Designing a nanobody against HupF

How can a binder grip a surface that mixes greasy side chains with polar groups? This site on the bacterial hydrogenase assembly protein HupF offers leucine, methionine, prolines and aromatic rings beside an aspartate, which is costly to bury without a partner.

Target: MCLAVPGKIISITGEDPLMRSGKVSFGGVLKNVSLAYVPQAKVGDYAIIHVGFAISLIDEEEAQQTLDDLKKLAS

Starting nanobody: QVQLVESGGGLVQAGGSLRLSCAASGSISSGPGTGWYRQAPGKQRELVATITTLGVITYADSVKGRFTISRDNAKNTVYLQMNSLKPEDTAVYYCRHVQIRGSRLVSYWGQGTQVTVSS

Predicted structure:
């Protein structure tokens, strides 16, 4: 868990706060995660994902900076 | 398996207070969390309050400012403090724990405890 890659929330399912989930995109890969820890989350938000949960939201600028930083490490 | 037992219900005058307890026989430390729901006669079960294993709390609008959900990890118990009770709070109150098992969310429900608020 050394690298945190932000994922973009593509869709949200469920009205119950404990059952709320979303599909999150990680560079083209979709994962279904629980959104129970981030009740304010909306489609289009970026989230930090840990072990099947979105644990925090970050703004688009911060997410883009993180993605840019990861590209530099891969080069 | 998680088994949940609610307690603390009863008859109370309007304006009074009750504290509900939800004691678990299995661990409720795995997320996402635990909540209280209620069902009045002839109505659908509705959300009252939830608390996640990270401490994120949600309340129904109808109970905000009057009810407080809390959690005691050492006692494996979740509480609902109900203040300023109104007759419309009369219902059977249920505890629910939701946890991830593998890739699925699994719900465990208690049997419920009756709360009756007299005018």
């Amino acid at each position: 868990m050394c690298l945190a890659v932000p994922g973009k929330i593509i869709s949200i399912t469920g009205e119950d706060p404990l059952m709320r989930s979303g599909k999150v995109s990680f560079g083209g890969v979709l994962k279904n995660v629980s959104l129970a820890y981030v009740p304010q989350a909306k489609v289009g938000d970026y989230a930090i994902i840990h072990v099947g949960f979105a644990i925090s939201l970050i703004d688009e600028e911060e997410a883009q900076q993180t993605l840019d930083d990861l590209k530099k490490l891969a080069s | 398996q998680v088994q949940l037992v609610e307690s603390g219900g009863g008859l109370v005058q309007a304006g009074g207070s009750l504290r509900l307890s939800c004691a678990a026989s299995g661990s409720i430390s795995s997320g996402p969390g635990t909540g209280w729901y209620r069902q009045a006669p002839g109505k659908q079960r509705e959300l009252v309050a939830t608390i996640t294993t990270l401490g994120v709390i949600t309340y129904a609008d109808s109970v905000k400012g009057r009810f407080t959900i809390s959690r005691d990890n050492a006692k494996n118990t979740v509480y609902l403090q109900m203040n300023s009770l109104k007759p419309e709070d009369t219902a059977v109150y249920y505890c629910r724990h939701v946890q991830i098992r593998g890739s699925r969310l699994v719900s465990y429900w208690g049997q419920g405890t009756q709360v009756t608020v007299s005018s």

Structures and outcomes alike are computed, not measured. Numbering is sequential along each chain, and residues belong to the binder unless marked as the target's. Each variant is made from, and compared with, the best design so far.

In CDR1, G31 grazes target Y37 and F53; in CDR2, L54 rests on target Y37. Is G31->P/L54->M an improvement?

Prediction: No, a large step backward. No reliable pose emerges. Proline may restrict a backbone that needs glycine's freedom, but neither substitution is isolated.

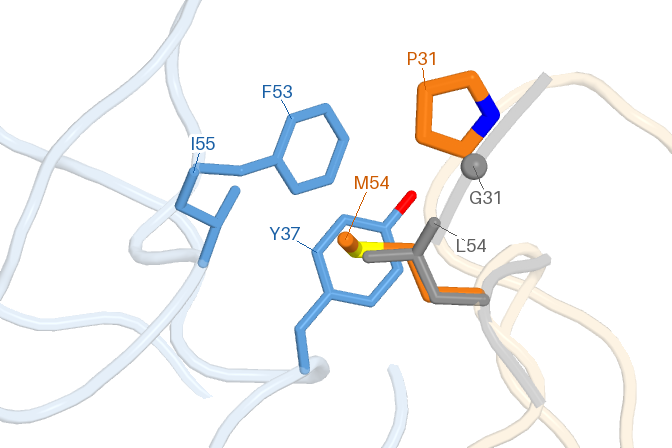
L54->M and G31->P overlaid on the earlier pose near target Y37, F53 and I55, with old side chains gray, new ones orange and target residues blue. Only one of the repeated predictions is pictured each time, with dashes for its possible hydrogen bonds; some don't hold up in repeat predictions, and the text doesn't count them.

V56 in CDR2 touches target P39, while R104 in CDR3 has no lasting contact. Is V56->I/R104->S an upgrade?

Prediction: Yes, and both substitutions carry forward. I56 reaches target Y37 as well as P39, plausibly through its extra carbon. S104 makes no lasting contact either, though an indirect effect is possible.

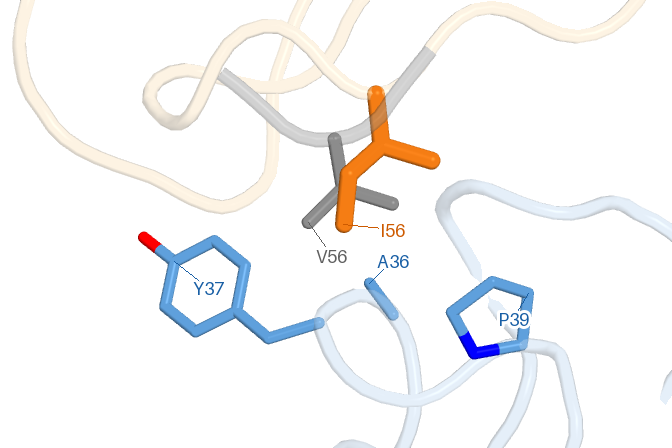
V56->I beside target A36, Y37 and P39.

G33 and G35 in CDR1 brush target L18, and I100 in CDR3 lies against target F53. After G33->W/G35->A/I100->N, does the binder attach better?

Prediction: No, far less well. The model finds no convincing placement. The glycine sites may lack room, and asparagine is a polar replacement for a greasy contact.

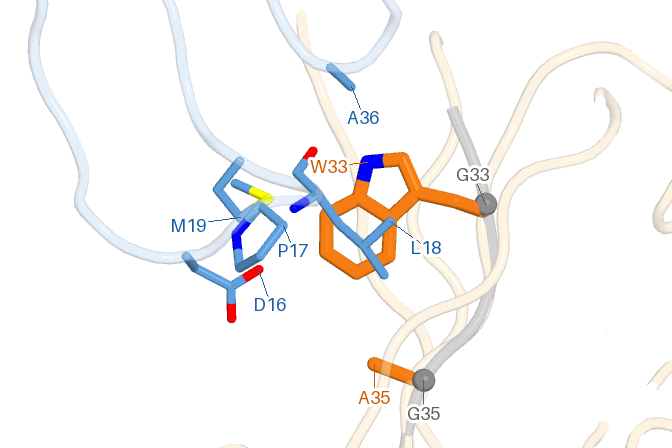
G33->W and G35->A overlaid on the earlier pose near target D16, P17, L18 and M19.

L54 touches target Y37, and I100 target F53. R96 in CDR3 forms a salt bridge with target D16 and touches target M19. Is L54->R/R96->Y/I100->W bad news for binding?

Prediction: No, good news, and all three are kept. R54 still meets target Y37. Y96 hydrogen-bonds to target D16 and packs against it and L18, while W100 spreads over target V33, S34, G52 and F53. The broader aromatic coverage probably outweighs the lost salt bridge.

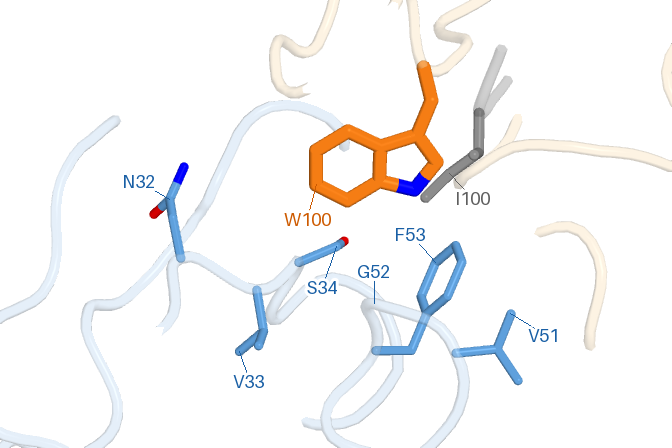
I100->W beside target V33, S34, G52 and F53.

P32 in CDR1 contacts target L18 and F53, I56 contacts target Y37 and P39, and S107 in CDR3 skims target M19. Which binds more tightly, P32->A/I56->F/S107->D or the best design so far?

Prediction: The best design so far, by a wide margin. The variant's pose is uncertain. Lost packing at 32, crowding at 56 or charge near the methionine could each be responsible.

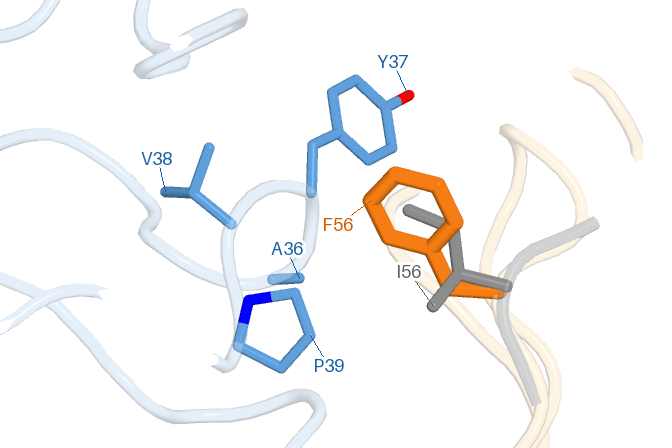
I56->F overlaid on the earlier pose near target A36, Y37 and P39.

T34 in CDR1 hardly reaches target L18, and R54 leans on target Y37. Does T34->M/R54->N weaken or strengthen binding?

Prediction: Neither; it holds steady, and the variant is not kept. Both contacts persist, and S103 gains a backbone hydrogen bond to target N32. Position 54 apparently does not require a charge.

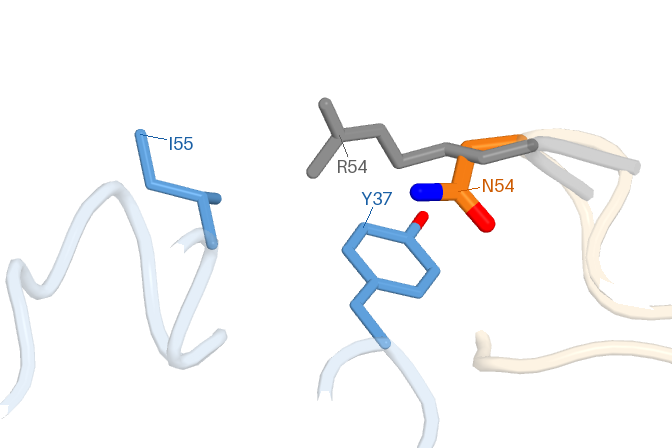
R54->N beside target Y37 and I55.

T34 grazes target L18. In CDR3, L105 packs against target M19, which S107 just brushes. Is T34->S/L105->P/S107->D an improvement?

Prediction: No, a long step backward, with no dependable pose. S107->D has now appeared in two such variants, suggesting that its charge is unwelcome, though it never appears alone.

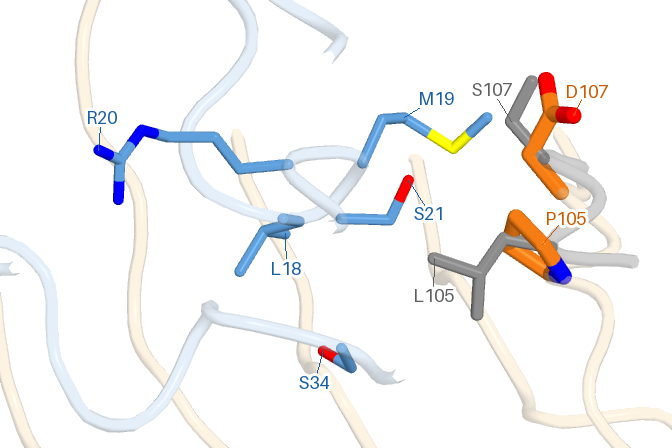
L105->P and S107->D overlaid on the earlier pose near target L18, M19 and R20.

I56 touches target Y37 and P39, Y96 engages target D16 and L18, and W100 covers target V33, S34, G52 and F53. Is I56->V/Y96->R/W100->I an upgrade?

Prediction: No, a steep downgrade. The salt bridge to target D16 returns, but V56 touches only target P39, and I100 only target Y37 and F53. V56, R96 and I100 are the starting residues, and R54 evidently cannot make up for their reduced packing.

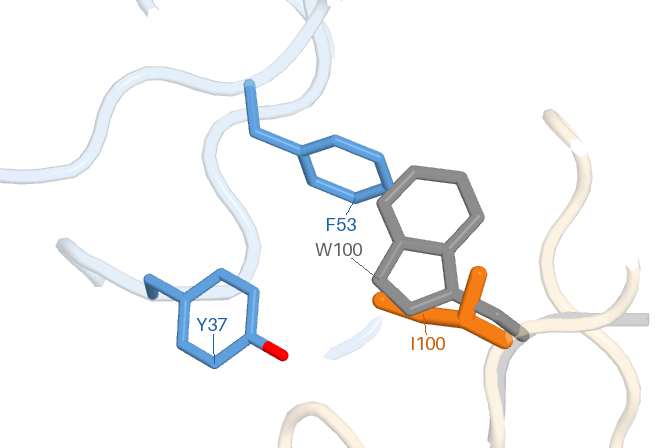
W100->I beside target Y37 and F53, with the old binder laid onto the new pose.

G35 skims target L18, R54 meets target Y37, and T58 in CDR2 rests on target P17. After G35->Q/R54->N/T58->S, does the binder attach better?

Prediction: No, much less well, and its placement is unclear. N54 was tolerated earlier, so suspicion falls on added bulk at 35 or the lost methyl at 58.

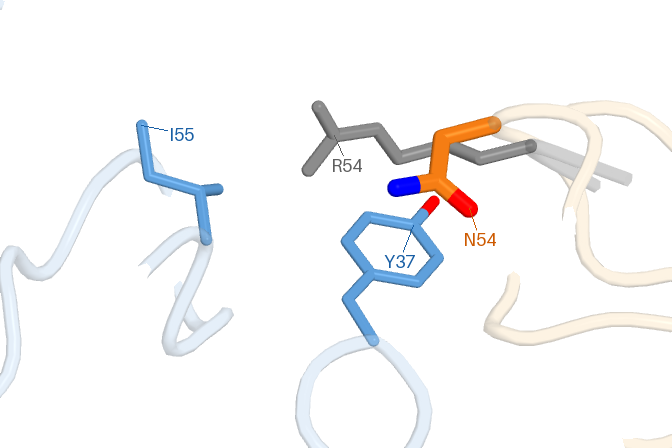
R54->N beside target Y37 and I55.

R54 contacts target Y37, Y96 contacts target D16 and L18, and W100 spans target V33, S34, G52 and F53. Is R54->L/Y96->R/W100->T bad news?

Prediction: Yes, bad news. L54 keeps its contact and R96 restores the salt bridge, but T100 reaches only target F53. Again, charge pairing seems not to replace the two aromatic side chains.

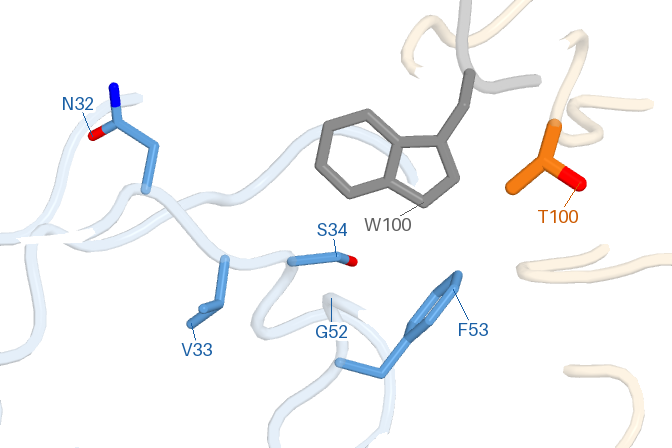
W100->T beside target V33, S34, G52 and F53.

T53 in CDR2 hydrogen-bonds to target Y37, and W100 lies across target V33, S34, G52 and F53. Which binds more tightly, T53->R/W100->H or the best design so far?

Prediction: The best design so far, by a long way. R53 loses the hydrogen bond. H100 forms its own to target Y37 and still touches target F53, but leaves the rest of the patch. Both losses may matter.

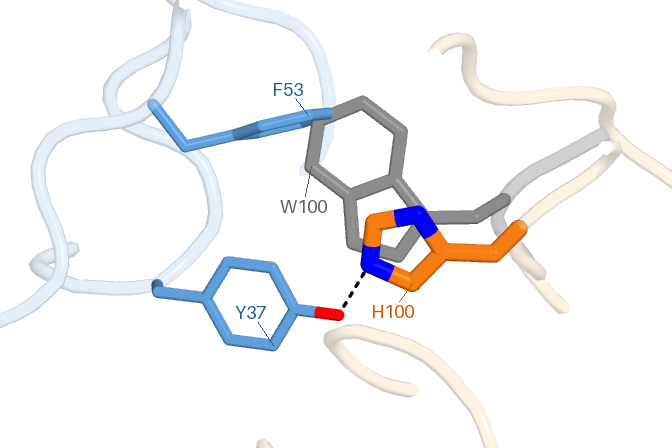
W100->H beside target Y37 and F53, with the old binder laid onto the new pose.

G31 brushes target Y37 and F53, T34 brushes target L18, and V98 in CDR3 sits against target L18 and M19. Does G31->N/T34->P/V98->M weaken or strengthen binding?

Prediction: It weakens binding sharply, leaving no trustworthy pose. The CDR1 backbone may be distorted, or methionine may be too long at 98.

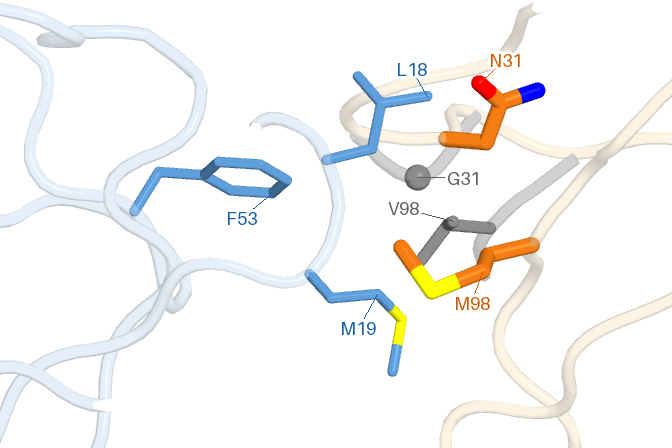
V98->M and G31->N overlaid on the earlier pose near target L18, M19 and F53.

T53 hydrogen-bonds to target Y37. Y96 hydrogen-bonds to target D16 and packs against it and L18. Is T53->S/Y96->F an improvement?

Prediction: No, a major step backward. S53 keeps its hydrogen bond and F96 its packing, but the bond to target D16 disappears. The missing tyrosine hydroxyl is the likelier cause, though threonine's methyl is lost too.

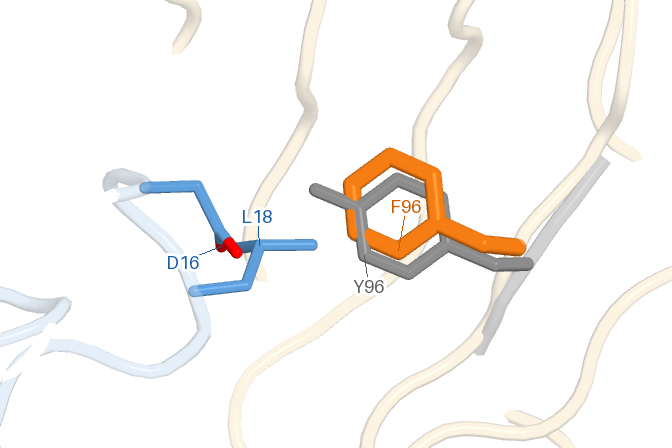
Y96->F beside target D16 and L18.

G35 lies at the edge of target L18, and L105 rests on target M19. Is G35->L/L105->D an upgrade?

Prediction: No, a severe downgrade, without a credible pose. Every variant enlarging G35 has fared this way, hinting at tight space, but aspartate is also a poor match for methionine.

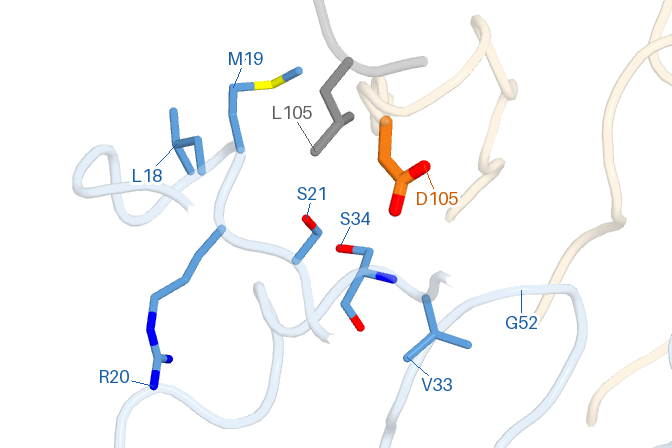
L105->D beside target L18, M19 and R20.

R54 touches target Y37, and L105 touches target M19. After R54->L/L105->P, does the binder attach better?

Prediction: No, about as before, so the variant is set aside. Both contacts survive, Y96 adds target M19, and W100 adds target S21. Proline's tolerance here points to T34->S or S107->D in the earlier P105 variant.

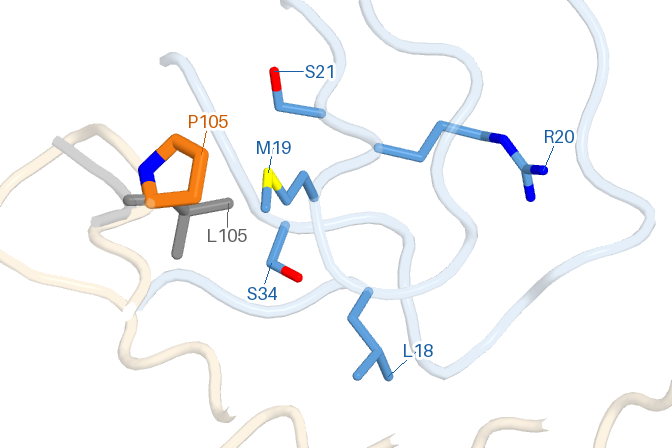
L105->P beside target L18, M19 and S21.

T52 in CDR2 contacts target A36 and Y37, T53 hydrogen-bonds to target Y37, and V98 contacts target L18 and M19. Is T52->M/T53->F/V98->L bad news?

Prediction: Yes, very bad news. No clear pose is found. All three side chains grow, perhaps crowding the interface, and phenylalanine cannot supply threonine's hydroxyl.

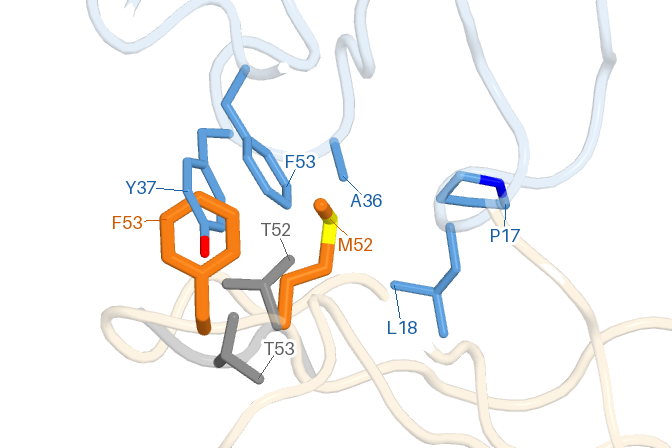
T52->M and T53->F overlaid on the earlier pose near target L18, A36 and Y37.

P32 meets target L18 and F53, S103 in CDR3 grazes target N32, and L105 meets target M19. Which binds more tightly, P32->V/S103->D/L105->P or the best design so far?

Prediction: The variant, which is kept. V32 and P105 preserve their contacts, and D103 forms a backbone hydrogen bond to target N32. Y96 gains target M19, and W100 gains target S21 and N32. A similar bond and P105 each appeared earlier without benefit, so the contacts do not single out a cause.

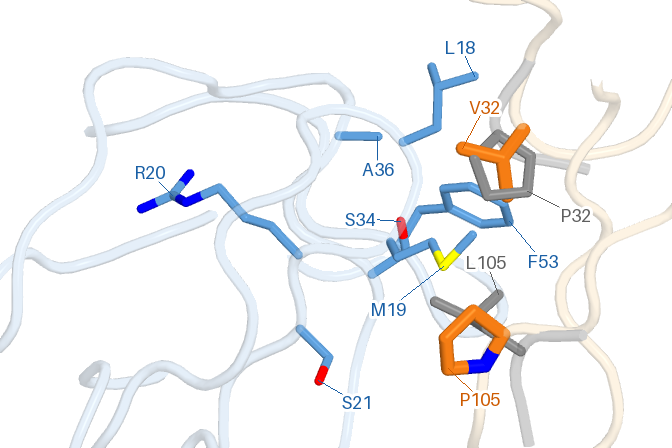
P32->V and L105->P beside target L18, M19 and F53.

This variant is the best overall, predicted to bind far better than the start, with a confidently modelled interface.

Final nanobody: QVQLVESGGGLVQAGGSLRLSCAASGSISSGVGTGWYRQAPGKQRELVATITTRGIITYADSVKGRFTISRDNAKNTVYLQMNSLKPEDTAVYYCYHVQWRGDSPVSYWGQGTQVTVSS

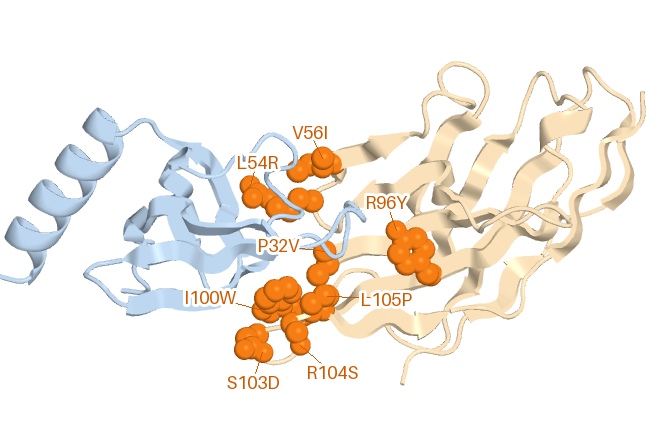
The final complex, with the target pale blue, the binder pale orange and side chains that differ from the start as orange spheres.

For this target, the predictions favor tyrosine at binder position 96, pairing with target D16 while covering L18 and M19, and tryptophan at 100, spanning the target's strands around S34 and F53. They favor threonines at 52 and 53 and isoleucine at 56 around target Y37, with compact nonpolar side chains at 32, 98 and 105. In the final model, framework Y37 also hydrogen-bonds to target D16, L47 and T58 flank target P17, and the backbone bond from D103 reaches target N32. Position 54 appears permissive.

They disfavor shrinking W100, removing the Y96 hydroxyl, replacing the CDR1 glycines, enlarging 52, 53 or 98, and placing aspartate near target M19. Because the substitutions came in groups, each of these cautions is an inference.